User: The target is a metal-sulfur cluster assembly factor from Actinomycetota.

Target sequence: MSEHRLDEPVYDALRQIIDPCSAASASPMNLVEMGLIDKVNYSADDSRVDVFLRLTSPQCLMIAYMTKAARRLISEIPGVQQVEVHADSGLDWAPSMIHEEAKHRRRLQLEVLAASHSTSSESCTAHPDLATTS

Starting minibinder: SPISDMEFHIIQHITVFLAMSYKYGASKDEIRAFIYWLKKKGADPEIVRIMKKFLREGDAEGAMEDFIDWVKRNFGFLEEYVKNAMRYVLNN

Here is the predicted structure of the unmutated complex.
């Protein structure tokens, strides 16, 4: 029973990869907490890891990035010689699949931002400042 | 909560799709597929109209401006984040 626990190192590697759609937002999420990992399979006989992704949309614009990052990081795990990344149709993911801690983190950030925006729009400072285009 | 999870998800995808379309171009088939997805997810009809205009005219920059205006009117607290996210994609 010596080969059964590559799941934790694989998931640790996947947690290092930021979902590209979230990367430019105020609340980036890694692939695991975003709910993009359907399952991970390890074959000891082939020294092979298969990662099954659940995509957030059919628009596979970032699959190449995620595939490349996953192959690189998972290949560094001792006992792994091959990595294959599989993607679904992008129709099954829903926001409820985001891990609760990540949803909570995003909600707090958005609430702070909304509160700051309301305060800024109520605060009017009429200065004779001639702002230039930039 | 100032925005639902699905509303924010849709805004993130439009932001990335438009910036990528501006940077690399998008085929009419890609724009049609994205419009189908928006409708399926219940996007605001004005967003669908913006994207249909993009499909007809091929003007990604104009579509980005229209979308930013929509964000300003409907989710003003997200305007700067959308602009920054587009800038991030464009500068990558």
């Amino acid at each position: 029973m010596s080969e059964h626990r590559l799941d934790e190192p694989v998931y640790d590697a996947l947690r290092q990869i930021i979902d590209p759609c979230s990367a430019a937002s105020a609340s980036p999420m890694n692939l695991v907490e975003m709910g993009l990992i359907d399952k991970v399979n390890y074959s000891a006989d082939d020294s092979r890891v298969d990662v099954f992704l659940r995509l957030t949309s059919p628009q596979c614009l970032m699959i190449a990035y995620m595939t490349k990052a996953a192959r690189r990081l998972i290949s560094e795990i001792p006992g792994v010689q091959q990595v294959e990344v599989h993607a679904d149709s992008g129709l099954d993911w829903a926001p409820s699949m985001i891990h609760e801690e990540a949803k909570h983190r995003r909600r707090l950030q958005l609430e702070v931002l909304a509160a700051s925006h309301s305060t800024s729009s109520e605060s009017c400072t009429a200065h004779p400042d001639l702002a230039t285009t930039s | 909560s100032p925005i639902s999870d699905m509303e924010f998800h849709i805004i993130q995808h439009i932001t990335v799709f438009l910036a990528m379309s501006y940077k690399y171009g998008a085929s009419k088939d890609e724009i049609r597929a994205f419009i189908y997805w928006l409708k399926k997810k219940g996007a605001d009809p004005e967003i669908v109209r913006i994207m249909k205009k993009f499909l007809r005219e091929g003007d990604a920059e104009g579509a980005m401006e229209d979308f930013i205006d929509w964000v300003k009117r409907n989710f003003g607290f997200l305007e700067e984040y959308v602009k920054n996210a587009m800038r991030y994609v464009l500068n990558n």

All structures and binding outcomes here are computed, not measured.

Binder Ala33 only grazes target Gln59. What happens to predicted binding with p.Ala33Gly?

Reply: It is roughly unchanged. Glycine makes no lasting contact, and the lost methyl probably contributed little.

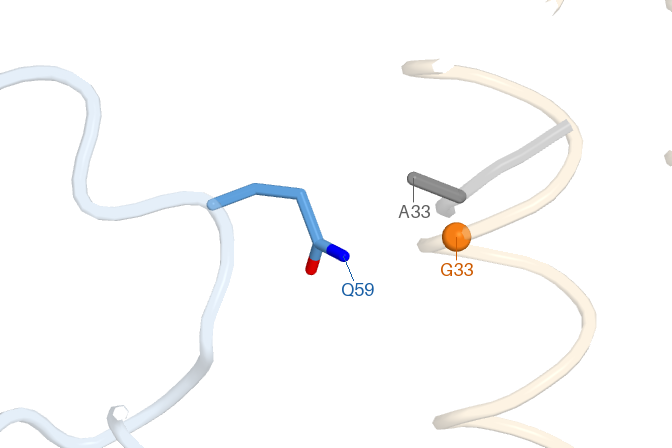
Close-up of p.Ala33Gly near target Gln59, with the old side chain gray, the new one orange and target residues blue. Throughout, dashed lines are the polar contacts of just the one model drawn; only those that persist from model to model count as bonds in the text.

User: Binder His13 lies against target Thr56 and Ser57, hydrogen-bonding to Thr56. Does p.His13Glu enhance predicted affinity?

Reply: Yes, and it becomes the best design so far. Glu13 hydrogen-bonds to target Thr56, Ser57 and Gln59, so a carboxylate seems to suit this polar loop's donors. Binder Tyr36 also reaches target Leu91, and binder Lys41 bonds to the backbone of target Leu91 and Trp93.

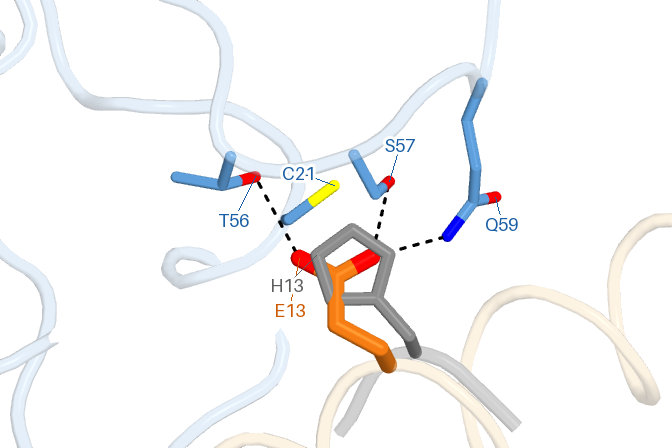
p.His13Glu with target Cys21, Thr56, Ser57 and Gln59.

User: With Glu13 carried forward, is p.Met6Glu predicted to bind worse? The methionine rests on target Pro95.

Reply: No, it is equivalent, so Met6 stays. Glutamate only brushes Pro95, and the new contacts of binder Tyr36 and Lys41 disappear. Gains elsewhere, including binder Val16 meeting target Met62, may compensate.

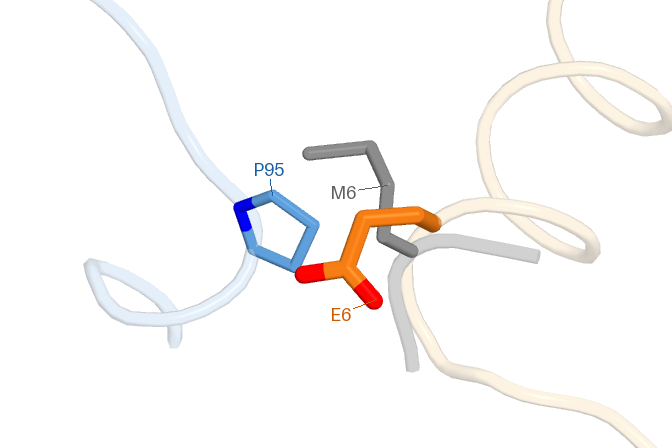
p.Met6Glu with target Pro95.

User: Binder Ala33 now skims target Pro58, while binder Lys41 makes those backbone bonds. If I introduce p.Ala33Ser and p.Lys41Arg together, what is expected?

Reply: Predicted binding stays put, and neither is kept. Serine also just skims Pro58. Arginine bonds only to target Trp93, suggesting the bond to Leu91 is dispensable.

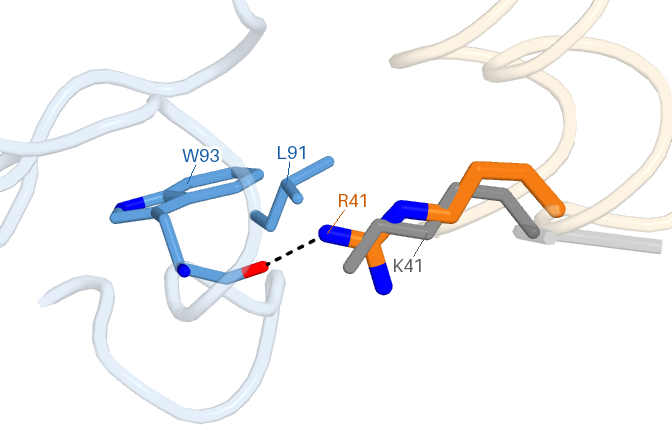
p.Lys41Arg with target Leu91 and Trp93.

User: Binder Tyr88 covers target Ala23 and Ala24. What's the predicted verdict on p.Tyr88Glu?

Reply: Indifferent: no real change. Glutamate still touches Ala24, and covering Ala23 apparently adds little.

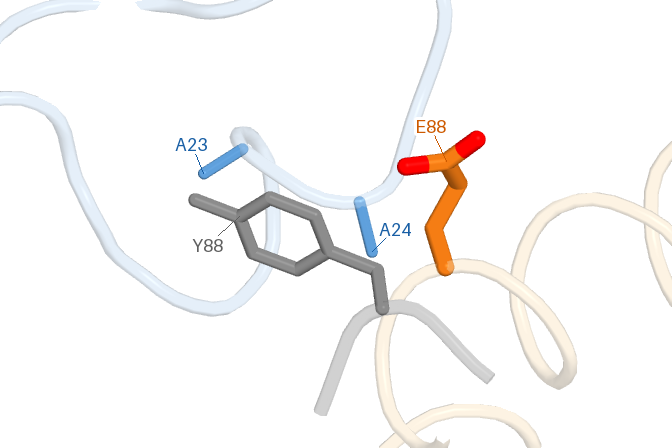
p.Tyr88Glu with target Ala23 and Ala24.

User: Binder Phe77 sits against target Leu113, Ala114 and His117. What happens to modelled binding with p.Phe77Tyr?

Reply: Nothing much. Tyrosine meets the same helical face, and its hydroxyl gains no evident partner. Binder Glu30 newly touches target Cys60, without apparent benefit.

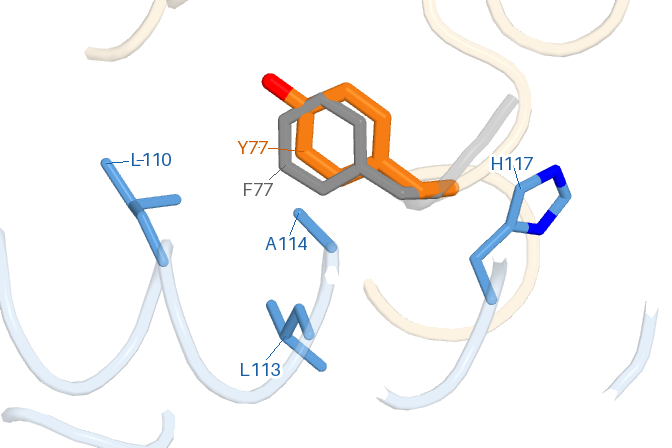
p.Phe77Tyr with target Leu110, Leu113, Ala114 and His117.

User: At those same two patches, does combining p.Phe77Trp and p.Tyr88Met enhance predicted affinity?

Reply: No, it is comparable. Tryptophan extends to target Leu110, while methionine holds only target Ala24. Both sites seem tolerant, although opposing effects could cancel.

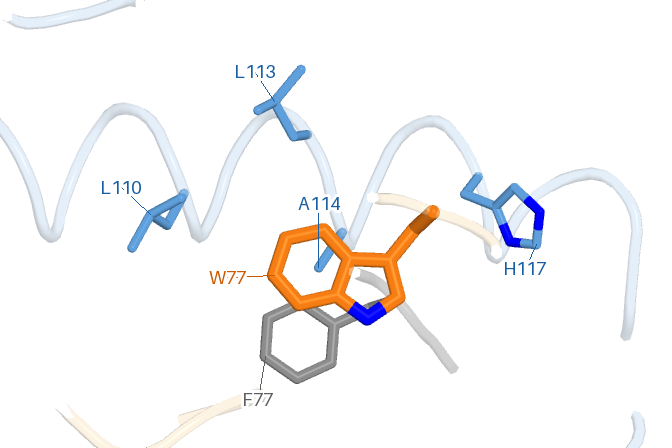
p.Phe77Trp with target Leu110, Leu113, Ala114 and His117.

User: Binder Phe8 leans on target Arg106 and Leu110. Is p.Phe8Ala predicted to bind worse than the best design so far?

Reply: Yes, it is worse. Alanine keeps no stable contact with the target. The ring probably matters because it covers the leucine and the arginine's nonpolar stem, which a methyl cannot reach.

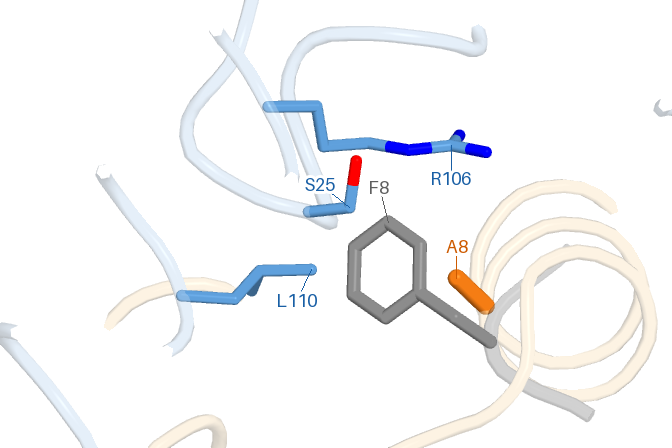
p.Phe8Ala with target Ser25, Arg106 and Leu110.

User: Binder Gln12 lightly touches target Cys21, Ser22, Ser25 and Arg106. What should I expect from p.Gln12His?

Reply: Predicted binding decreases. Histidine settles against Cys21 and bonds to its backbone, while binder Tyr36 and Lys41 lose their contacts. Those also vanished with p.Met6Glu at no net cost, so the contacts don't fully explain the drop.

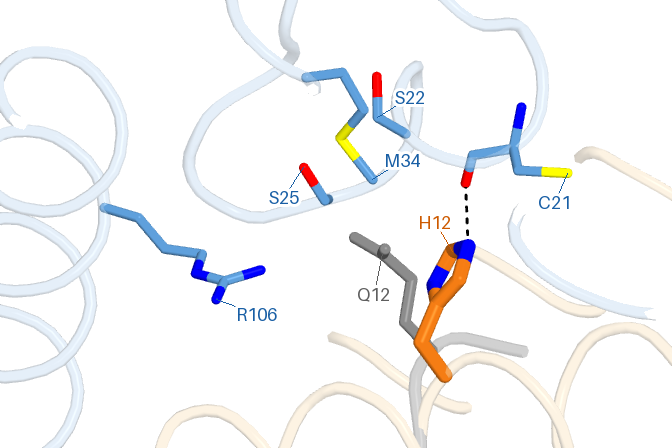
p.Gln12His with target Cys21, Ser22, Ser25, Met34 and Arg106.

User: Binder Glu13 bonds to the target's Thr56 loop, and binder Phe17 contacts target Gln59. What's the computed verdict on p.Glu13Arg with p.Phe17Ile?

Reply: Unfavorable: weaker binding. Arginine lies along target Cys21 and Ser57 but bonds only to Thr56, while isoleucine still meets Gln59. Losing the carboxylate's bonds is a plausible cause, though neither replacement is isolated.

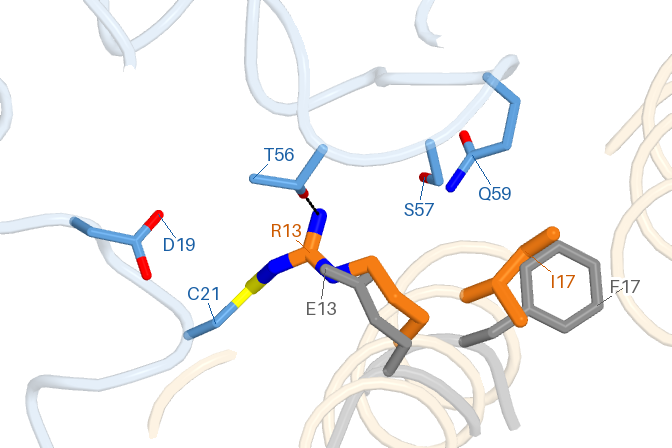
p.Glu13Arg and p.Phe17Ile with target Asp19, Cys21, Thr56, Ser57 and Gln59.

User: What happens in the prediction with p.Glu13Tyr and p.Tyr88Asp, changing that same glutamate and the ring over target Ala23 and Ala24?

Reply: Binding gets much weaker. Tyr13 bonds to target Thr56 but not Ser57 or Gln59, and Asp88 scarcely reaches Ala24. Position 88's earlier tolerance points toward position 13, but aspartate could contribute.

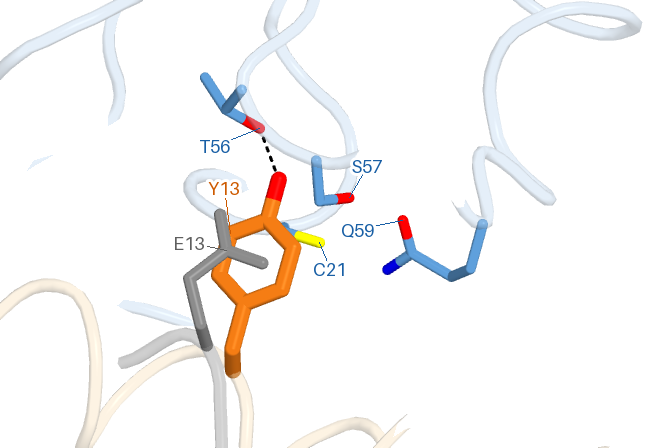
p.Glu13Tyr with target Cys21, Thr56, Ser57 and Gln59.

User: Binder Trp37 lies over target Ser57 and Pro58. Does p.Trp37Lys enhance predicted affinity?

Reply: No, it is diminished. Lysine keeps only Pro58, binder Glu13 loses its hydrogen bond to target Gln59, and binder Phe17 loses touch with Gln59 too. The broad indole likely helps seat this loop for its neighbors.

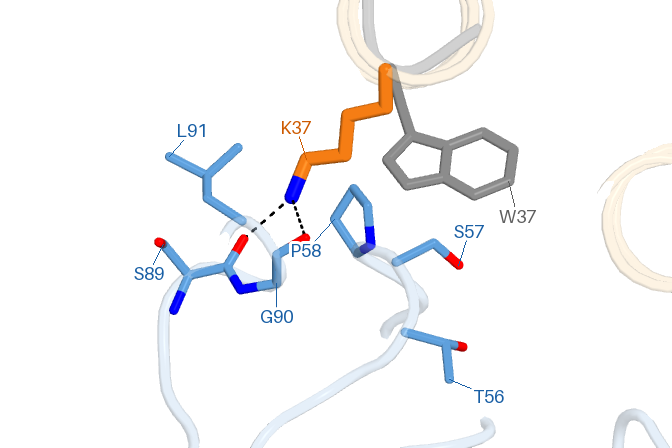
p.Trp37Lys with target Thr56, Ser57, Pro58, Ser89, Gly90 and Leu91.

User: Is p.Tyr88Trp, enlarging the ring over target Ala23 and Ala24, expected to bind worse?

Reply: No, it is equivalent, and Tyr88 stays. Tryptophan covers the same alanines, which probably offer little more surface to bury.

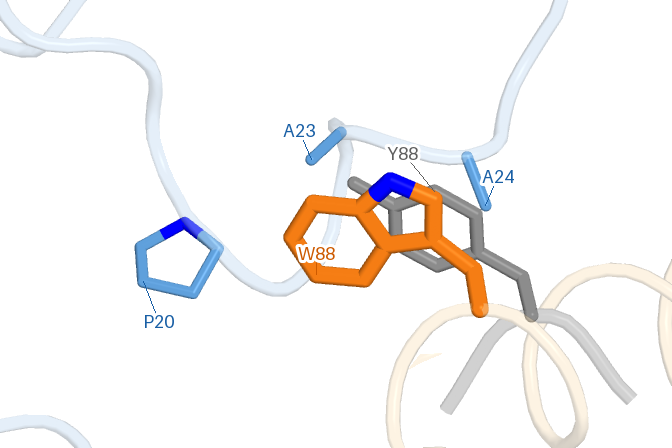
p.Tyr88Trp with target Pro20, Ala23 and Ala24.

User: Binder Val89 has no consistent contact with the target. If I introduce p.Val89Tyr, what happens?

Reply: Predicted binding increases, making this the best design so far. Tyrosine rests against target Ala24 and hydrogen-bonds to the backbone of target Pro20 and Cys21. The longer side chain apparently spans a gap that valine cannot.

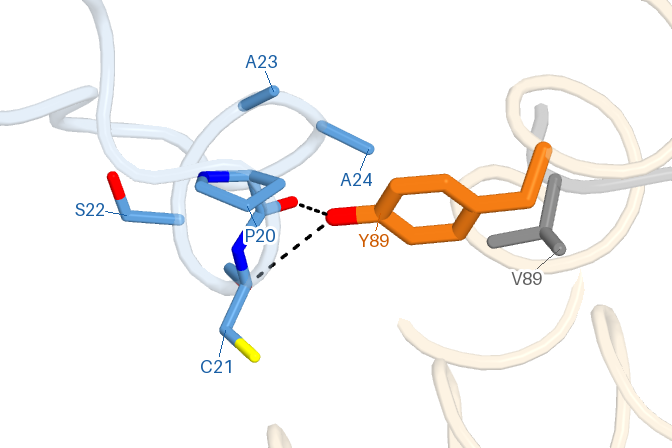
p.Val89Tyr with target Pro20, Cys21, Ser22, Ala23 and Ala24.

User: In that design, binder Val16 touches target Cys21 and Met62, and Tyr89 makes those backbone bonds. What's the predicted verdict on p.Val16Phe with p.Tyr89Phe?

Reply: Favorable: stronger binding, and both carry forward. Phe16 contacts target Pro20, Cys21, Gln59 and Met62, while binder Met20 leaves Met62. Phe89 meets target Cys21 and Ala24 without hydrogen bonds. Fuller nonpolar packing around Cys21 may outweigh the lost bonds, but neither replacement can be credited alone.

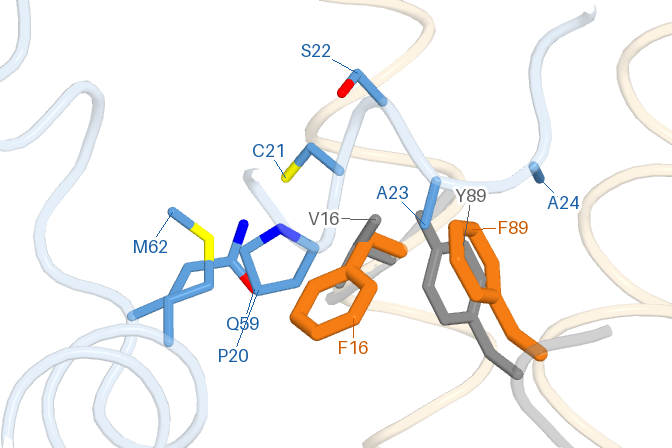
p.Tyr89Phe and p.Val16Phe with target Pro20, Cys21, Ser22, Ala23, Ala24, Gln59 and Met62.

User: Binder Phe8 still covers target Arg106 and Leu110. What happens to modelled binding with p.Phe8Arg?

Reply: It gets far weaker. The ring's packing is gone, Arg8 sits close to the positively charged Arg106, and binder Ile3 loses target Leu110. Charge repulsion probably compounds the loss of packing also seen with alanine.

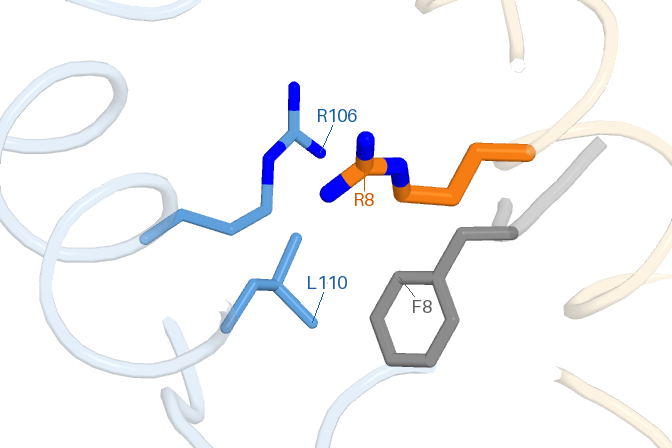
p.Phe8Arg with target Arg106 and Leu110.

User: Binder Met20 now rests against target Leu61. Does p.Met20Phe enhance predicted affinity?

Reply: No, it is comparable, so Met20 remains. Phenylalanine meets the same leucine, which seems to accept either hydrophobic partner.

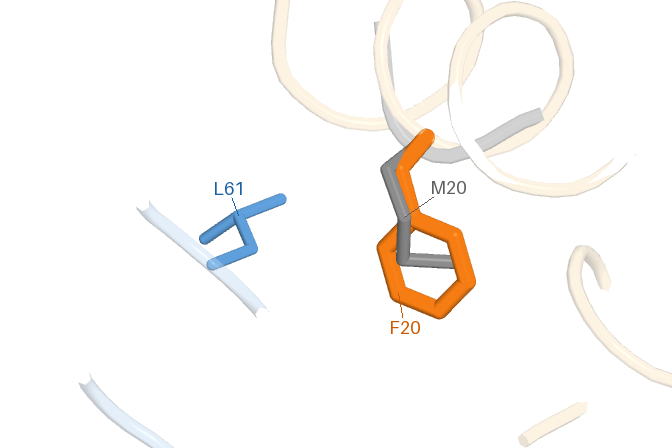
p.Met20Phe with target Leu61.

User: Binder Phe34 lies against target Gln59. Is p.Phe34Lys predicted to bind worse?

Reply: Yes, it is worse. Lysine hydrogen-bonds to target Ser57 but leaves Gln59, and binder Glu13 loses its backbone bond with Gln59 and its contact with target Cys21. The new bond probably cannot replace the ring's support of this region.

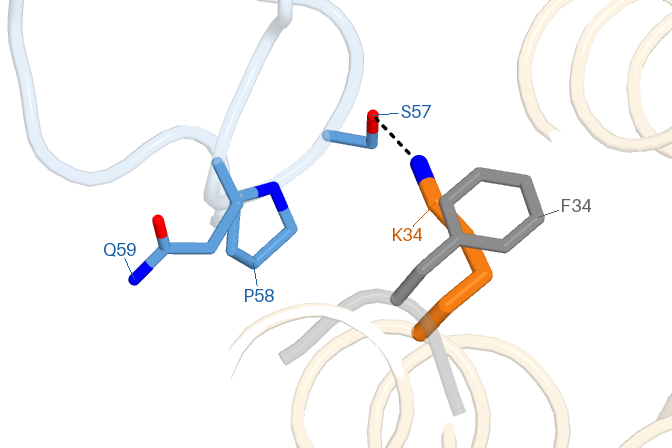
p.Phe34Lys with target Ser57, Pro58 and Gln59.

User: Which design comes out best overall?

Reply: The one carrying p.His13Glu, p.Val16Phe and p.Val89Phe, the last reached by way of tyrosine. It is predicted to bind far better than the start, with a confidently modelled interface.

Its sequence: SPISDMEFHIIQEITFFLAMSYKYGASKDEIRAFIYWLKKKGADPEIVRIMKKFLREGDAEGAMEDFIDWVKRNFGFLEEYVKNAMRYFLNN

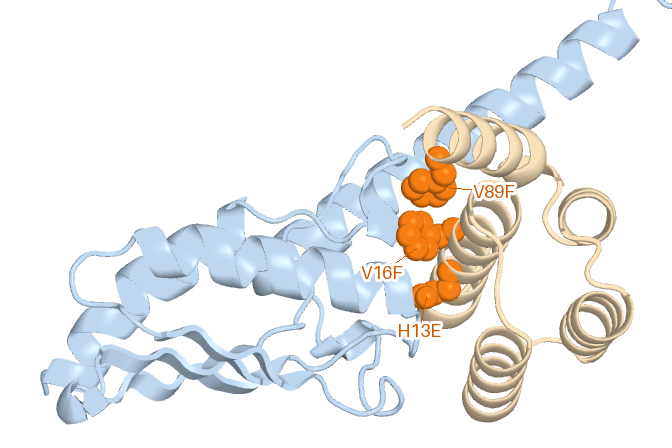
The final complex, with the target pale blue, the binder pale orange and side chains differing from the start as orange spheres.

User: What does this target want from a binder?

Reply: The predictions favor glutamate at binder position 13, hydrogen-bonding to target Thr56, Ser57 and Gln59, with binder Phe34 and Trp37 supplying aromatic packing along that loop. They favor a ring at position 8 against target Arg106 and Leu110. They also favor an aromatic at 89 reaching target Cys21 and Ala24, best so far as phenylalanine paired with binder Phe16, which spans target Pro20, Cys21, Gln59 and Met62.

Binder positions 6, 20, 33, 41, 77 and 88 look more permissive, and larger rings at 20, 77 or 88 bring no predicted gain.

The predictions argue against alanine and especially arginine at 8, histidine at 12, and lysine at 34 or 37. Arginine and tyrosine at 13 also look unfavorable, though each appears only alongside another replacement.